The target is a bacterial MoaB/Mog domain-containing protein.

Target sequence: MPSAEIISIGSELLLGQIVDTNATWMAQRLTEIGVNLYRKSVVGDNKARMFDVINQALERSDIVICGGGLGPTQDDITREVIAKVTHRKLILDKDLLNTIDTMFRSRGFLMTKNNERQAYIPEGSVKIHNPNGTAPSFAVEDPRGVVFALPGVPFELKWLFSNEVTPYLKEKFTFLM

Starting minibinder sequence: GLSLKEKEKKIKELEDEGLEKTFDFYAGKYQGEDEKKAYKEILELAKEYNKIYNEREEDIKNN

The two are predicted to dock like this:
């Protein structure tokens, strides 16, 4: 049975300013499909600390699920850190950029330069379709395991987990429930 | 209490409302104190969603 760790990213979570509903929800979903969840961690928006937590998780687990840090702000550094942990360049994906632009225009918004940052992913990542928000998600298939990057806002995360992450895991680990 | 069908309807309503508010949040609709307020509102919707979702799952298990 595959092993997993959940890493919740955000200073507000670390400082106890909000309750981490995402990690709790995902833990219940992983149990339902037969994935062995052994650790949950919370880390603030800090490059060195995030690198250490994600790298250690990938050394000991088949599946590492990172939630948060995919927004458009300077503190949203999860894409960069995962790229570094997995030894990949962070590259602009033109298809993701076009998708984000279309989503903004369809809702009467203009994409900003900060939103363009959300179209950068580690080179060679598996793109995870997010029809409901601006934060593209991805999976990096590393020799040590798979690292998922999911947005931190609950409803985007829940939709992506149910519709994209769970099917991916069932395909990769054919004996899952 | 809500029936199974009523729970399914409420789950869908919370999901739709939550996804719309989430998009507005990341698109920059809210700033300053409004941004903090909007984030708290999203979290409260998520708590309600989780509660009803789990209650629906228990109903299904109990047949």
């Amino acid at each position: 049975m595959p092993s997993a760790e959940i890493i919740s990213i955000g200073s507000e979570l670390l400082l106890g300013q909000i309750v981490d509903t995402n990690a709790t929800w995902m833990a219940q979903r992983l149990t339902e499909i037969g994935v062995n969840l052994y650790r949950k961690s919370v880390v603030g928006d800090n490059k060195a600390r995030m690198f250490d937590v994600i790298n250690q998780a990938l050394e000991r687990s088949d599946i590492v699920i990172c939630g948060g840090g995919l927004g458009p702000t300077q503190d949203d550094i999860t894409r960069e850190v995962i790229a570094k942990v997995t030894h990949r360049k962070l590259i602009l994906d033109k298809d993701l950029l076009n998708t984000i632009d279309t989503m903004f225009r369809s809702r009467g918004f203009l994409m900003t330069k900060n939103n363009e940052r959300q179209a950068y992913i580690p080179e060679g990542s598996v793109k995870i379709h997010n029809p409901n928000g601006t934060a593209p998600s991805f999976a990096v298939e590393d020799p040590r395991g798979v690292v998922f990057a999911l947005p931190g806002v609950p409803f985007e995360l829940k939709w992506l987990f149910s519709n994209e992450v769970t099917p991916y895991l069932k395909e990769k680990f054919t004996f899952l429930m | 209490g809500l029936s199974l069908k009523e729970k399914e309807k409420k789950i869908k309503e919370l999901e739709d409302e939550g996804l719309e508010k989430t998009f507005d949040f990341y698109a920059g609709k809210y700033q300053g104190e409004d941004e903090k307020k909007a984030y708290k509102e999203i979290l409260e919707l998520a708590k309600e969603y989780n509660k009803i979702y789990n209650e629906r799952e228990e109903d299904i298990k109990n047949n």

Every structure and binding effect described here is a computed prediction, and none has been measured.

## Candidate 1

Problem: What does F23L, in the binder's first helix, do to the starting design?

Solution: The modelled interface deteriorates. Neither version has a reliably predicted position on the target, so contacts cannot explain the cost of trading an aromatic ring for leucine. The starting design remains the current lead.

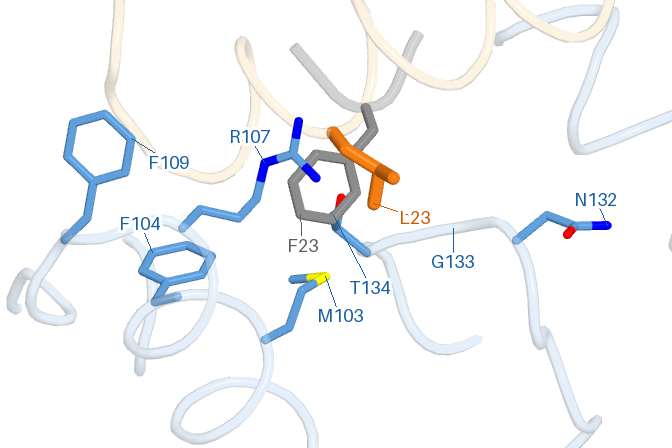
F23L near target Met103, Phe104 and Arg107, with the old side chain gray, the new one orange and target residues blue. The close-ups each come from a single predicted structure, whose polar contacts are dashed; the text goes by what most predictions agree on, which may be fewer bonds.

## Candidate 2

Problem: How does G18P, also in the first helix, fare?

Solution: It makes the modelled interface deteriorate and is dropped. Placement stays uncertain, though proline, which lacks a backbone amide hydrogen, may disturb the helix.

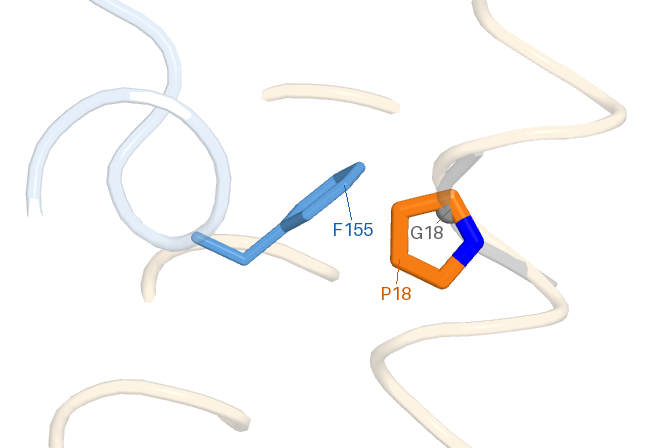
G18P near target Phe155, with the old binder laid onto the new pose.

## Candidate 3

Problem: What happens with G18A at the same position?

Solution: The modelled interface deteriorates again, so Gly18 stays. Alanine usually suits helices, which suggests that helix disruption is not the whole story here. There are still no dependable contacts to consult.

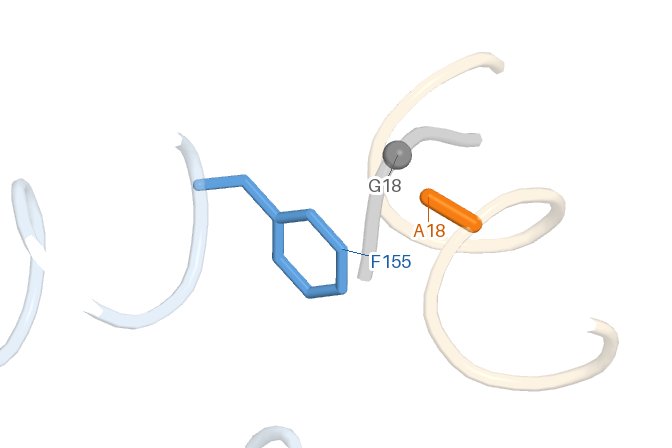
G18A with target Phe155.

## Candidate 4

Problem: What about the branched side chain of G18V?

Solution: This modelled interface also deteriorates, and the candidate is discarded. Binder position 18 may have little room for any side chain, but without a trustworthy pose that is conjecture.

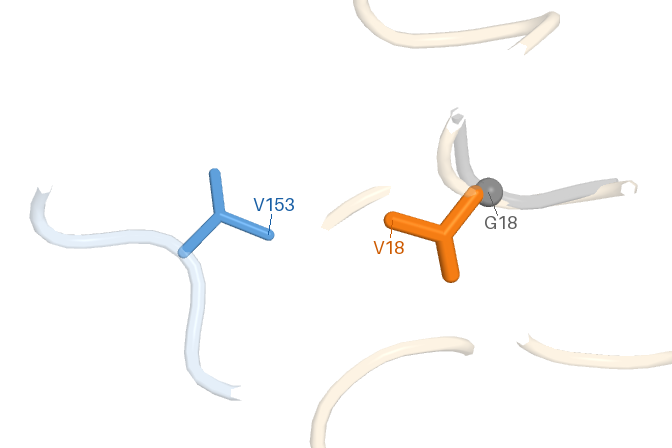
G18V near target Val153, with the old binder superimposed on the new pose.

## Candidate 5

Problem: T22V replaces a hydroxyl with a methyl in the first helix. What follows?

Solution: The modelled interface improves, and this becomes the current lead. The binder, previously hard to place, now settles with Val22 against target Phe155. Valine has nearly the same shape as threonine, so the likely advantage is presenting a wholly nonpolar surface to a hydrophobic patch.

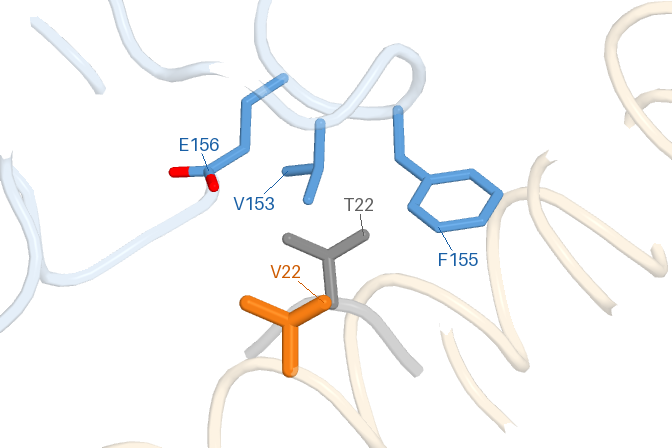
T22V with target Val153, Phe155 and Glu156.

## Candidate 6

Problem: How do E15N, F23Y and Y26H in the first helix, plus N54R in the third, perform together?

Solution: The modelled interface deteriorates, and the pose turns uncertain. In the current lead, binder Phe23 nestles among target Met103, Phe104, Arg107, Phe109 and Thr134, and binder Tyr26 rests on target Pro72. Binder Glu15 and Asn54 only graze the target. A hydroxyl may be unwelcome in Phe23's largely nonpolar surroundings, but no substitution can be singled out, and none is kept.

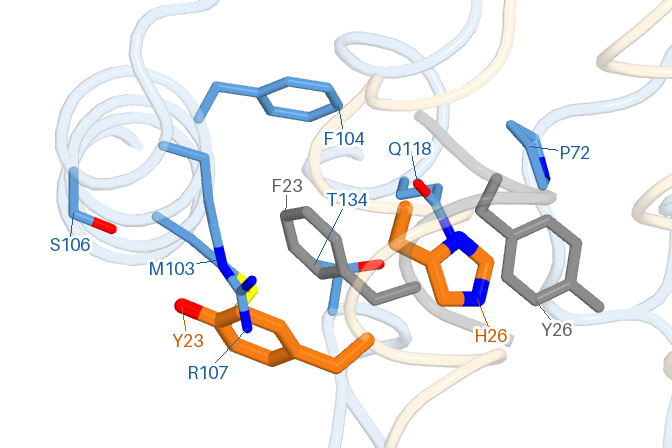
F23Y and Y26H near target Pro72, Met103, Phe104 and Arg107.

## Candidate 7

Problem: What is the effect of Y26R alone, in the first helix?

Solution: With arginine, the modelled interface improves, giving a new current lead. Binder Arg26 retains tyrosine's contact with target Pro72 and adds a backbone hydrogen bond with target Asn115 and a salt bridge to target Glu156. Its long side chain seems to serve twice, packing through its stem and pairing through its charged tip.

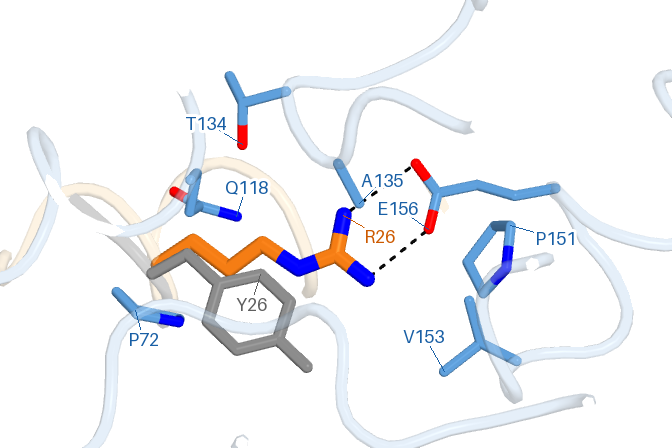
Y26R with target Pro72, Val153 and Glu156.

## Candidate 8

Problem: E15R and D24F alter the first helix, while E35R and Y39K alter the second. What is the combined result?

Solution: The modelled interface improves, and all four enter the current lead. Binder Arg15 and Phe24 lie against target Phe155 and Phe109, respectively, which their acidic predecessors only brushed. Binder Lys39 turns tyrosine's faint contact with target Glu12 into a salt bridge, and Arg35 just reaches target Thr73, where Glu35 had no steady partner.

Meanwhile, binder Phe23, Ala27 and Lys29 lose contact with target Phe109. Better packing and charge pairing plausibly outweigh that loss, though the credit belongs to the group.

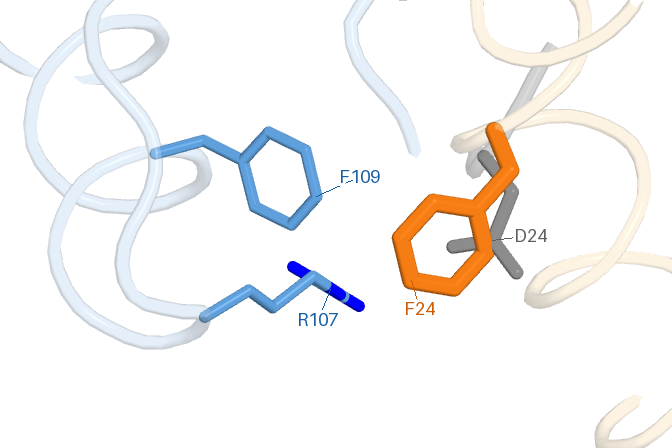
D24F with target Arg107 and Phe109.

## Candidate 9

Problem: What does R26L do to the current lead?

Solution: The modelled interface deteriorates sharply, so Arg26 stays. Leucine still meets target Pro72 but cannot form the salt bridge to target Glu156, and the bond with target Asn115 goes too. Binder Ala27 and Asn50 also lose target Phe104 and Thr21, respectively. A new contact between binder Ala46 and target Ile18 apparently cannot compensate.

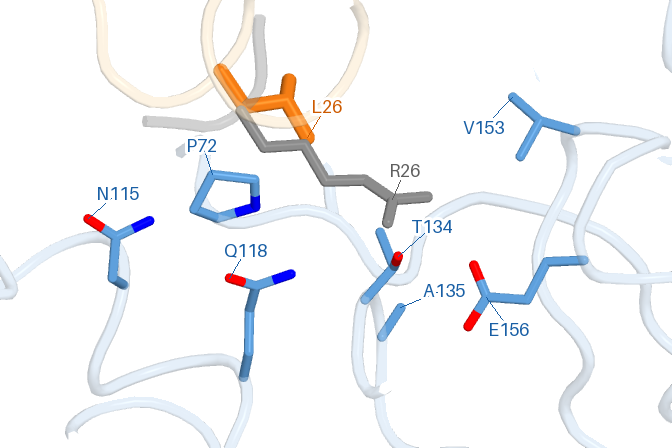
R26L with target Pro72, Asn115 and Glu156.

## Candidate 10

Problem: How does I42K, in the second helix, affect the design?

Solution: It causes the modelled interface to deteriorate greatly and is rejected. The contacts do not explain why: both side chains merely skim target Phe155, and binder Val22 even gains contact with that residue. Perhaps lysine brings charge into a nonpolar spot that supports the binder's fold.

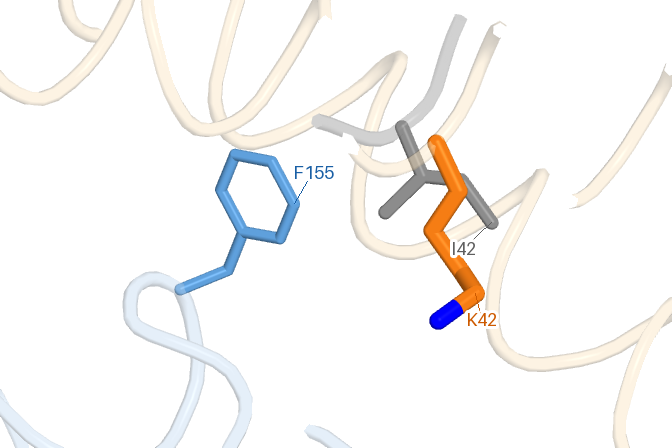
I42K with target Phe155.

## Candidate 11

Problem: What comes of combining R15E, L19N and V22T in the first helix with R35A in the second?

Solution: The modelled interface deteriorates, and the current lead stands. Binder positions 15 and 22 slip from firm to marginal contact with target Phe155 and Val153, respectively. Binder Asn19 keeps target Asn132 but gives up leucine's hold on Phe155, and Ala35 loses the light touch on target Thr73. Although binder Phe24 gains target Arg107, thinner cover over the hydrophobic patch is a plausible shared cause.

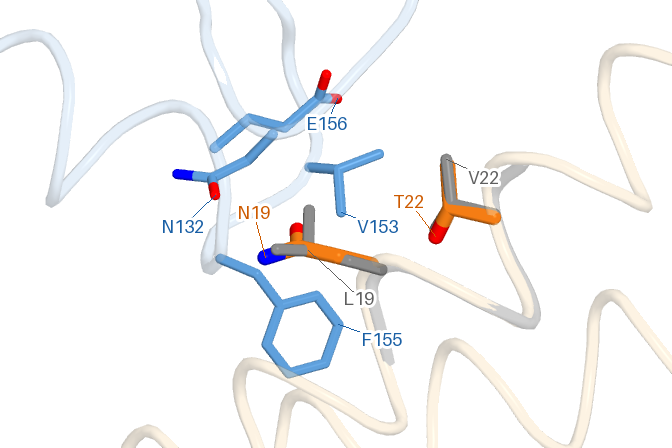
L19N and V22T with target Asn132, Val153, Phe155 and Glu156.

## Candidate 12

Problem: R26Y restores the original residue amid the later substitutions. How does it fare?

Solution: A steep deterioration of the modelled interface rules it out. Tyrosine keeps target Pro72 but not the links to target Asn115 and Glu156, consistent with those polar interactions being arginine's advantage. Elsewhere, binder Glu20 loses its salt bridge to target Arg107, and binder Val22 shifts from target Val153 to Phe155.

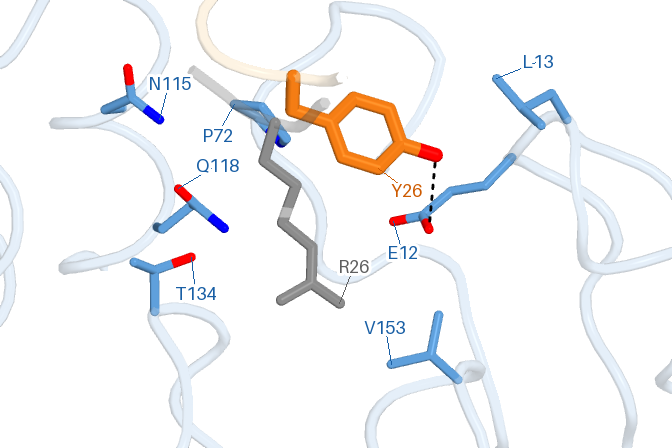
R26Y with target Pro72, Asn115 and Val153.

## Candidate 13

Problem: What happens when A27G, R35A, A46V and Y49M are introduced across the three helices and a loop?

Solution: The modelled interface deteriorates severely, leaving no dependable pose, and the set is discarded. In the current lead, binder Ala27 meets target Phe104, Arg35 grazes target Thr73, and both Ala46 and Tyr49 cover target Pro154 and Phe155, with Tyr49 also reaching target Lys158. Glycine could loosen the first helix and methionine lacks a flat ring, but their effects cannot be separated from the others.

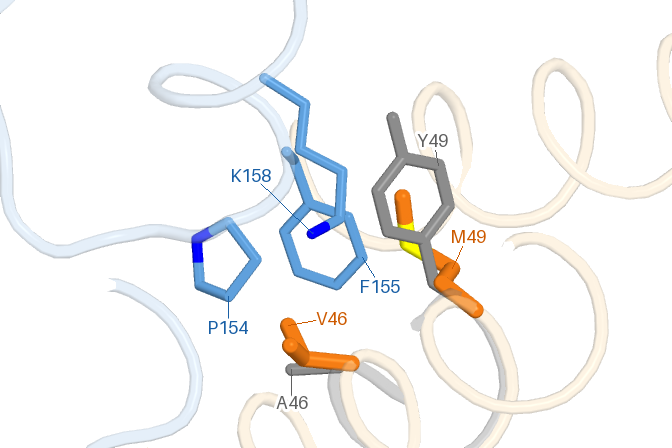
Y49M and A46V near target Pro154, Phe155 and Lys158, with the variant laid onto the earlier design's pose.

## Candidate 14

Problem: What does the polar but neutral R26Q produce?

Solution: The modelled interface deteriorates substantially, and arginine is retained. Binder Gln26 touches target Pro72 without engaging target Asn115 or Glu156. No other contact changes stand out, which suggests that polarity alone cannot replace arginine's reach and charge.

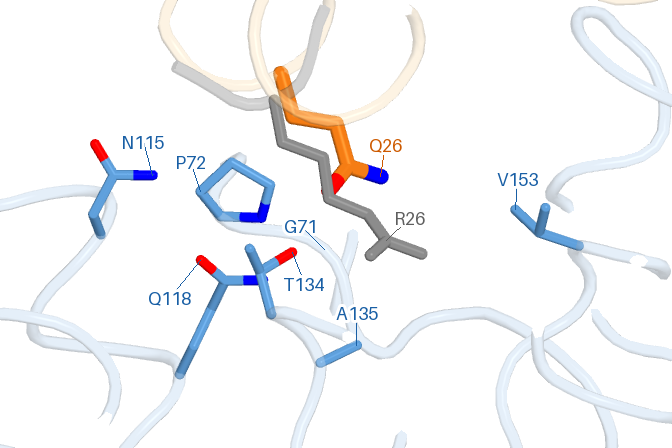
R26Q with target Pro72, Asn115 and Val153.

## Candidate 15

Problem: How do E20K and F23L in the first helix, R35M in the second and A46P in a loop behave together?

Solution: Together they make the modelled interface deteriorate sharply, and the binder can no longer be placed reliably. Lys20 puts a positive charge where binder Glu20 pairs with target Arg107, and Leu23 removes the ring lying among target Met103, Phe104, Arg107 and Thr134. Either could be costly, but the changes at binder positions 35 and 46, beside target Thr73 and Phe155, prevent firm attribution. The current lead is unchanged.

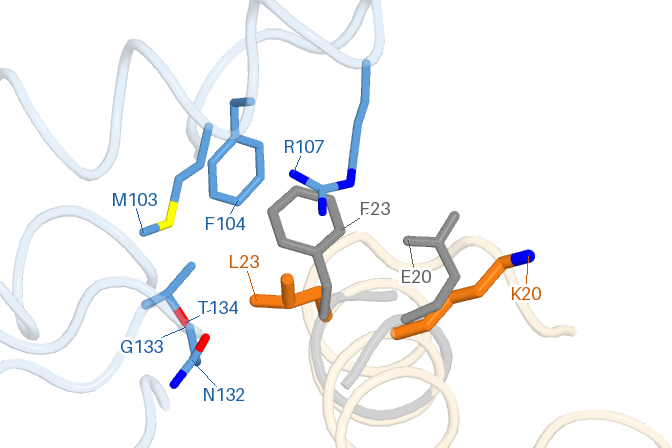
F23L and E20K near target Met103, Phe104 and Arg107, with the variant superimposed on the earlier design's pose.

## Candidate 16

Problem: F23Y, A27Y, L43F and A46L enlarge side chains in the first two helices and a loop. What results?

Solution: The modelled interface deteriorates heavily, with no credible pose, so none is adopted. All four positions already touch the target: binder Phe23 and Ala27 at target Phe104, binder Leu43 at target Ile18, and binder Ala46 at target Pro154 and Phe155. Crowding is a reasonable inference, although its source is unresolved.

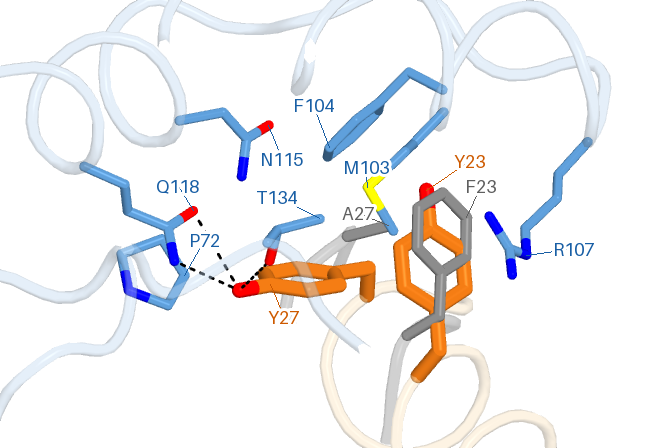
F23Y and A27Y near target Met103, Phe104 and Arg107.

## Candidate 17

Problem: How does the large ring of R26W compare with arginine?

Solution: The modelled interface deteriorates markedly, and Arg26 stays. Tryptophan covers target Pro72 and Thr73, and binder Leu19, Val22 and Phe24 gain contacts. However, the links to target Asn115 and Glu156 disappear from position 26, as do binder Asn50's hydrogen bonds to target Thr21 and Lys158. Extra packing seems a poor trade for these polar interactions.

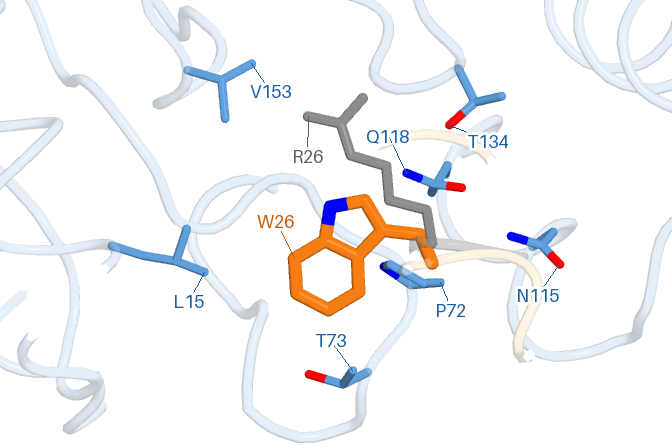
R26W with target Pro72, Thr73 and Asn115.

## Candidate 18

Problem: What does Y53R do in the third helix?

Solution: The modelled interface deteriorates, so the substitution is dropped. Binder Tyr53 leans on target Trp25 and Lys158. Arginine loses Trp25 and brings its positive charge close to Lys158, probably causing repulsion. Binder Tyr49 also loses touch with that lysine.

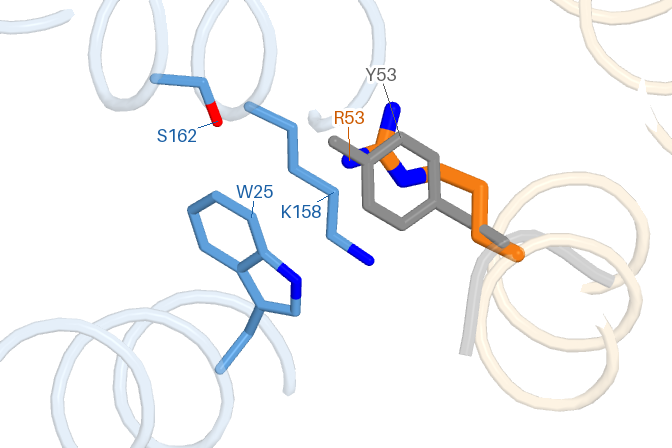
Y53R with target Trp25 and Lys158.

## Candidate 19

Problem: What does A46P do alone, in the loop between the second and third helices?

Solution: The modelled interface improves, and this becomes the current lead. Binder Pro46 keeps target Phe155 but gives up Pro154. Binder Lys39, Lys40 and Ile42 gain packing against target Glu12, Ile18 and Val153, respectively, while binder Tyr49 loses target Pro154 and Lys158, and binder Asn50 loses its bond to target Thr21.

Proline may stiffen the loop in a shape that seats the second helix better. The outcome also suggests that candidate 15 suffered from its other substitutions, or from their combination with proline.

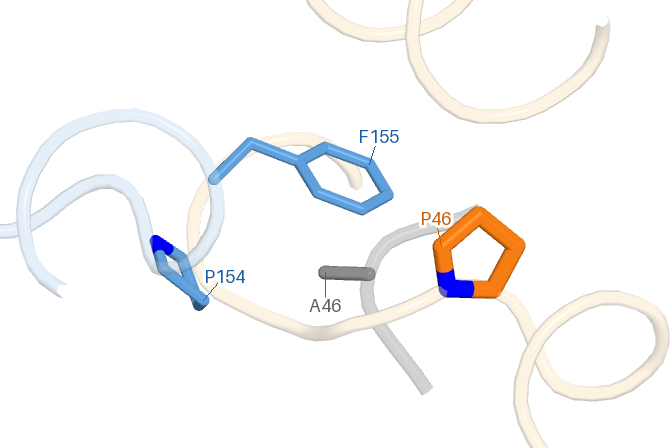
A46P with target Pro154 and Phe155.

## The resulting design

The best design overall is candidate 19, carrying E15R, T22V, D24F, Y26R, E35R, Y39K and A46P. Its modelled interface is greatly improved over the start, and its pose is confidently predicted.

Final sequence: GLSLKEKEKKIKELRDEGLEKVFFFRAGKYQGEDRKKAKKEILELPKEYNKIYNEREEDIKNN

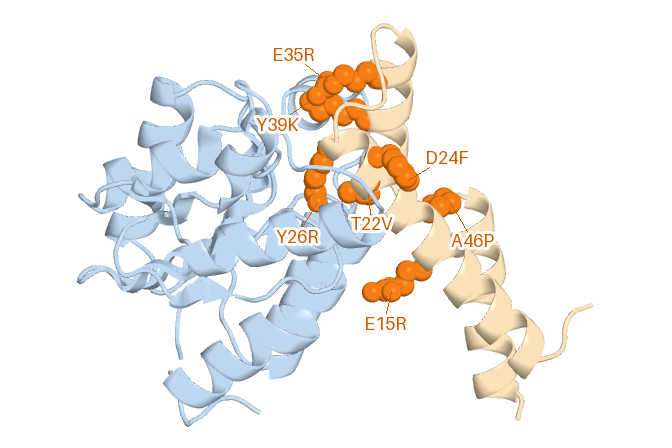
The final complex, with the target pale blue, the binder pale orange and side chains that differ from the start as orange spheres.

## What this target wants

The predictions favor nonpolar cover over target Val153, Pro154 and Phe155, supplied by binder Leu19, Val22, Ile42, Leu43, Leu45, Pro46 and Tyr49. Binder Arg15 joins in at Phe155 and hydrogen-bonds to target Asn132. At a second patch, they favor phenylalanine at binder positions 23 and 24, with a small Ala27 alongside, facing target Met103, Phe104 and Phe109.

The clearest predicted preference is for arginine at binder position 26, which combines packing against target Pro72 with polar links to target Asn115 and Glu156. Leucine, tyrosine, glutamine and tryptophan all fall well short. Binder Glu20 and Lys39 complement target Arg107 and Glu12, although neither is tested in isolation.

The predictions argue against lysine at binder position 42, arginine at position 53 beside target Lys158, and enlarging several contacting side chains at once. More tentatively, they favor keeping binder Gly18. Above all, they favor keeping the hydrophobic patches covered and the charges paired.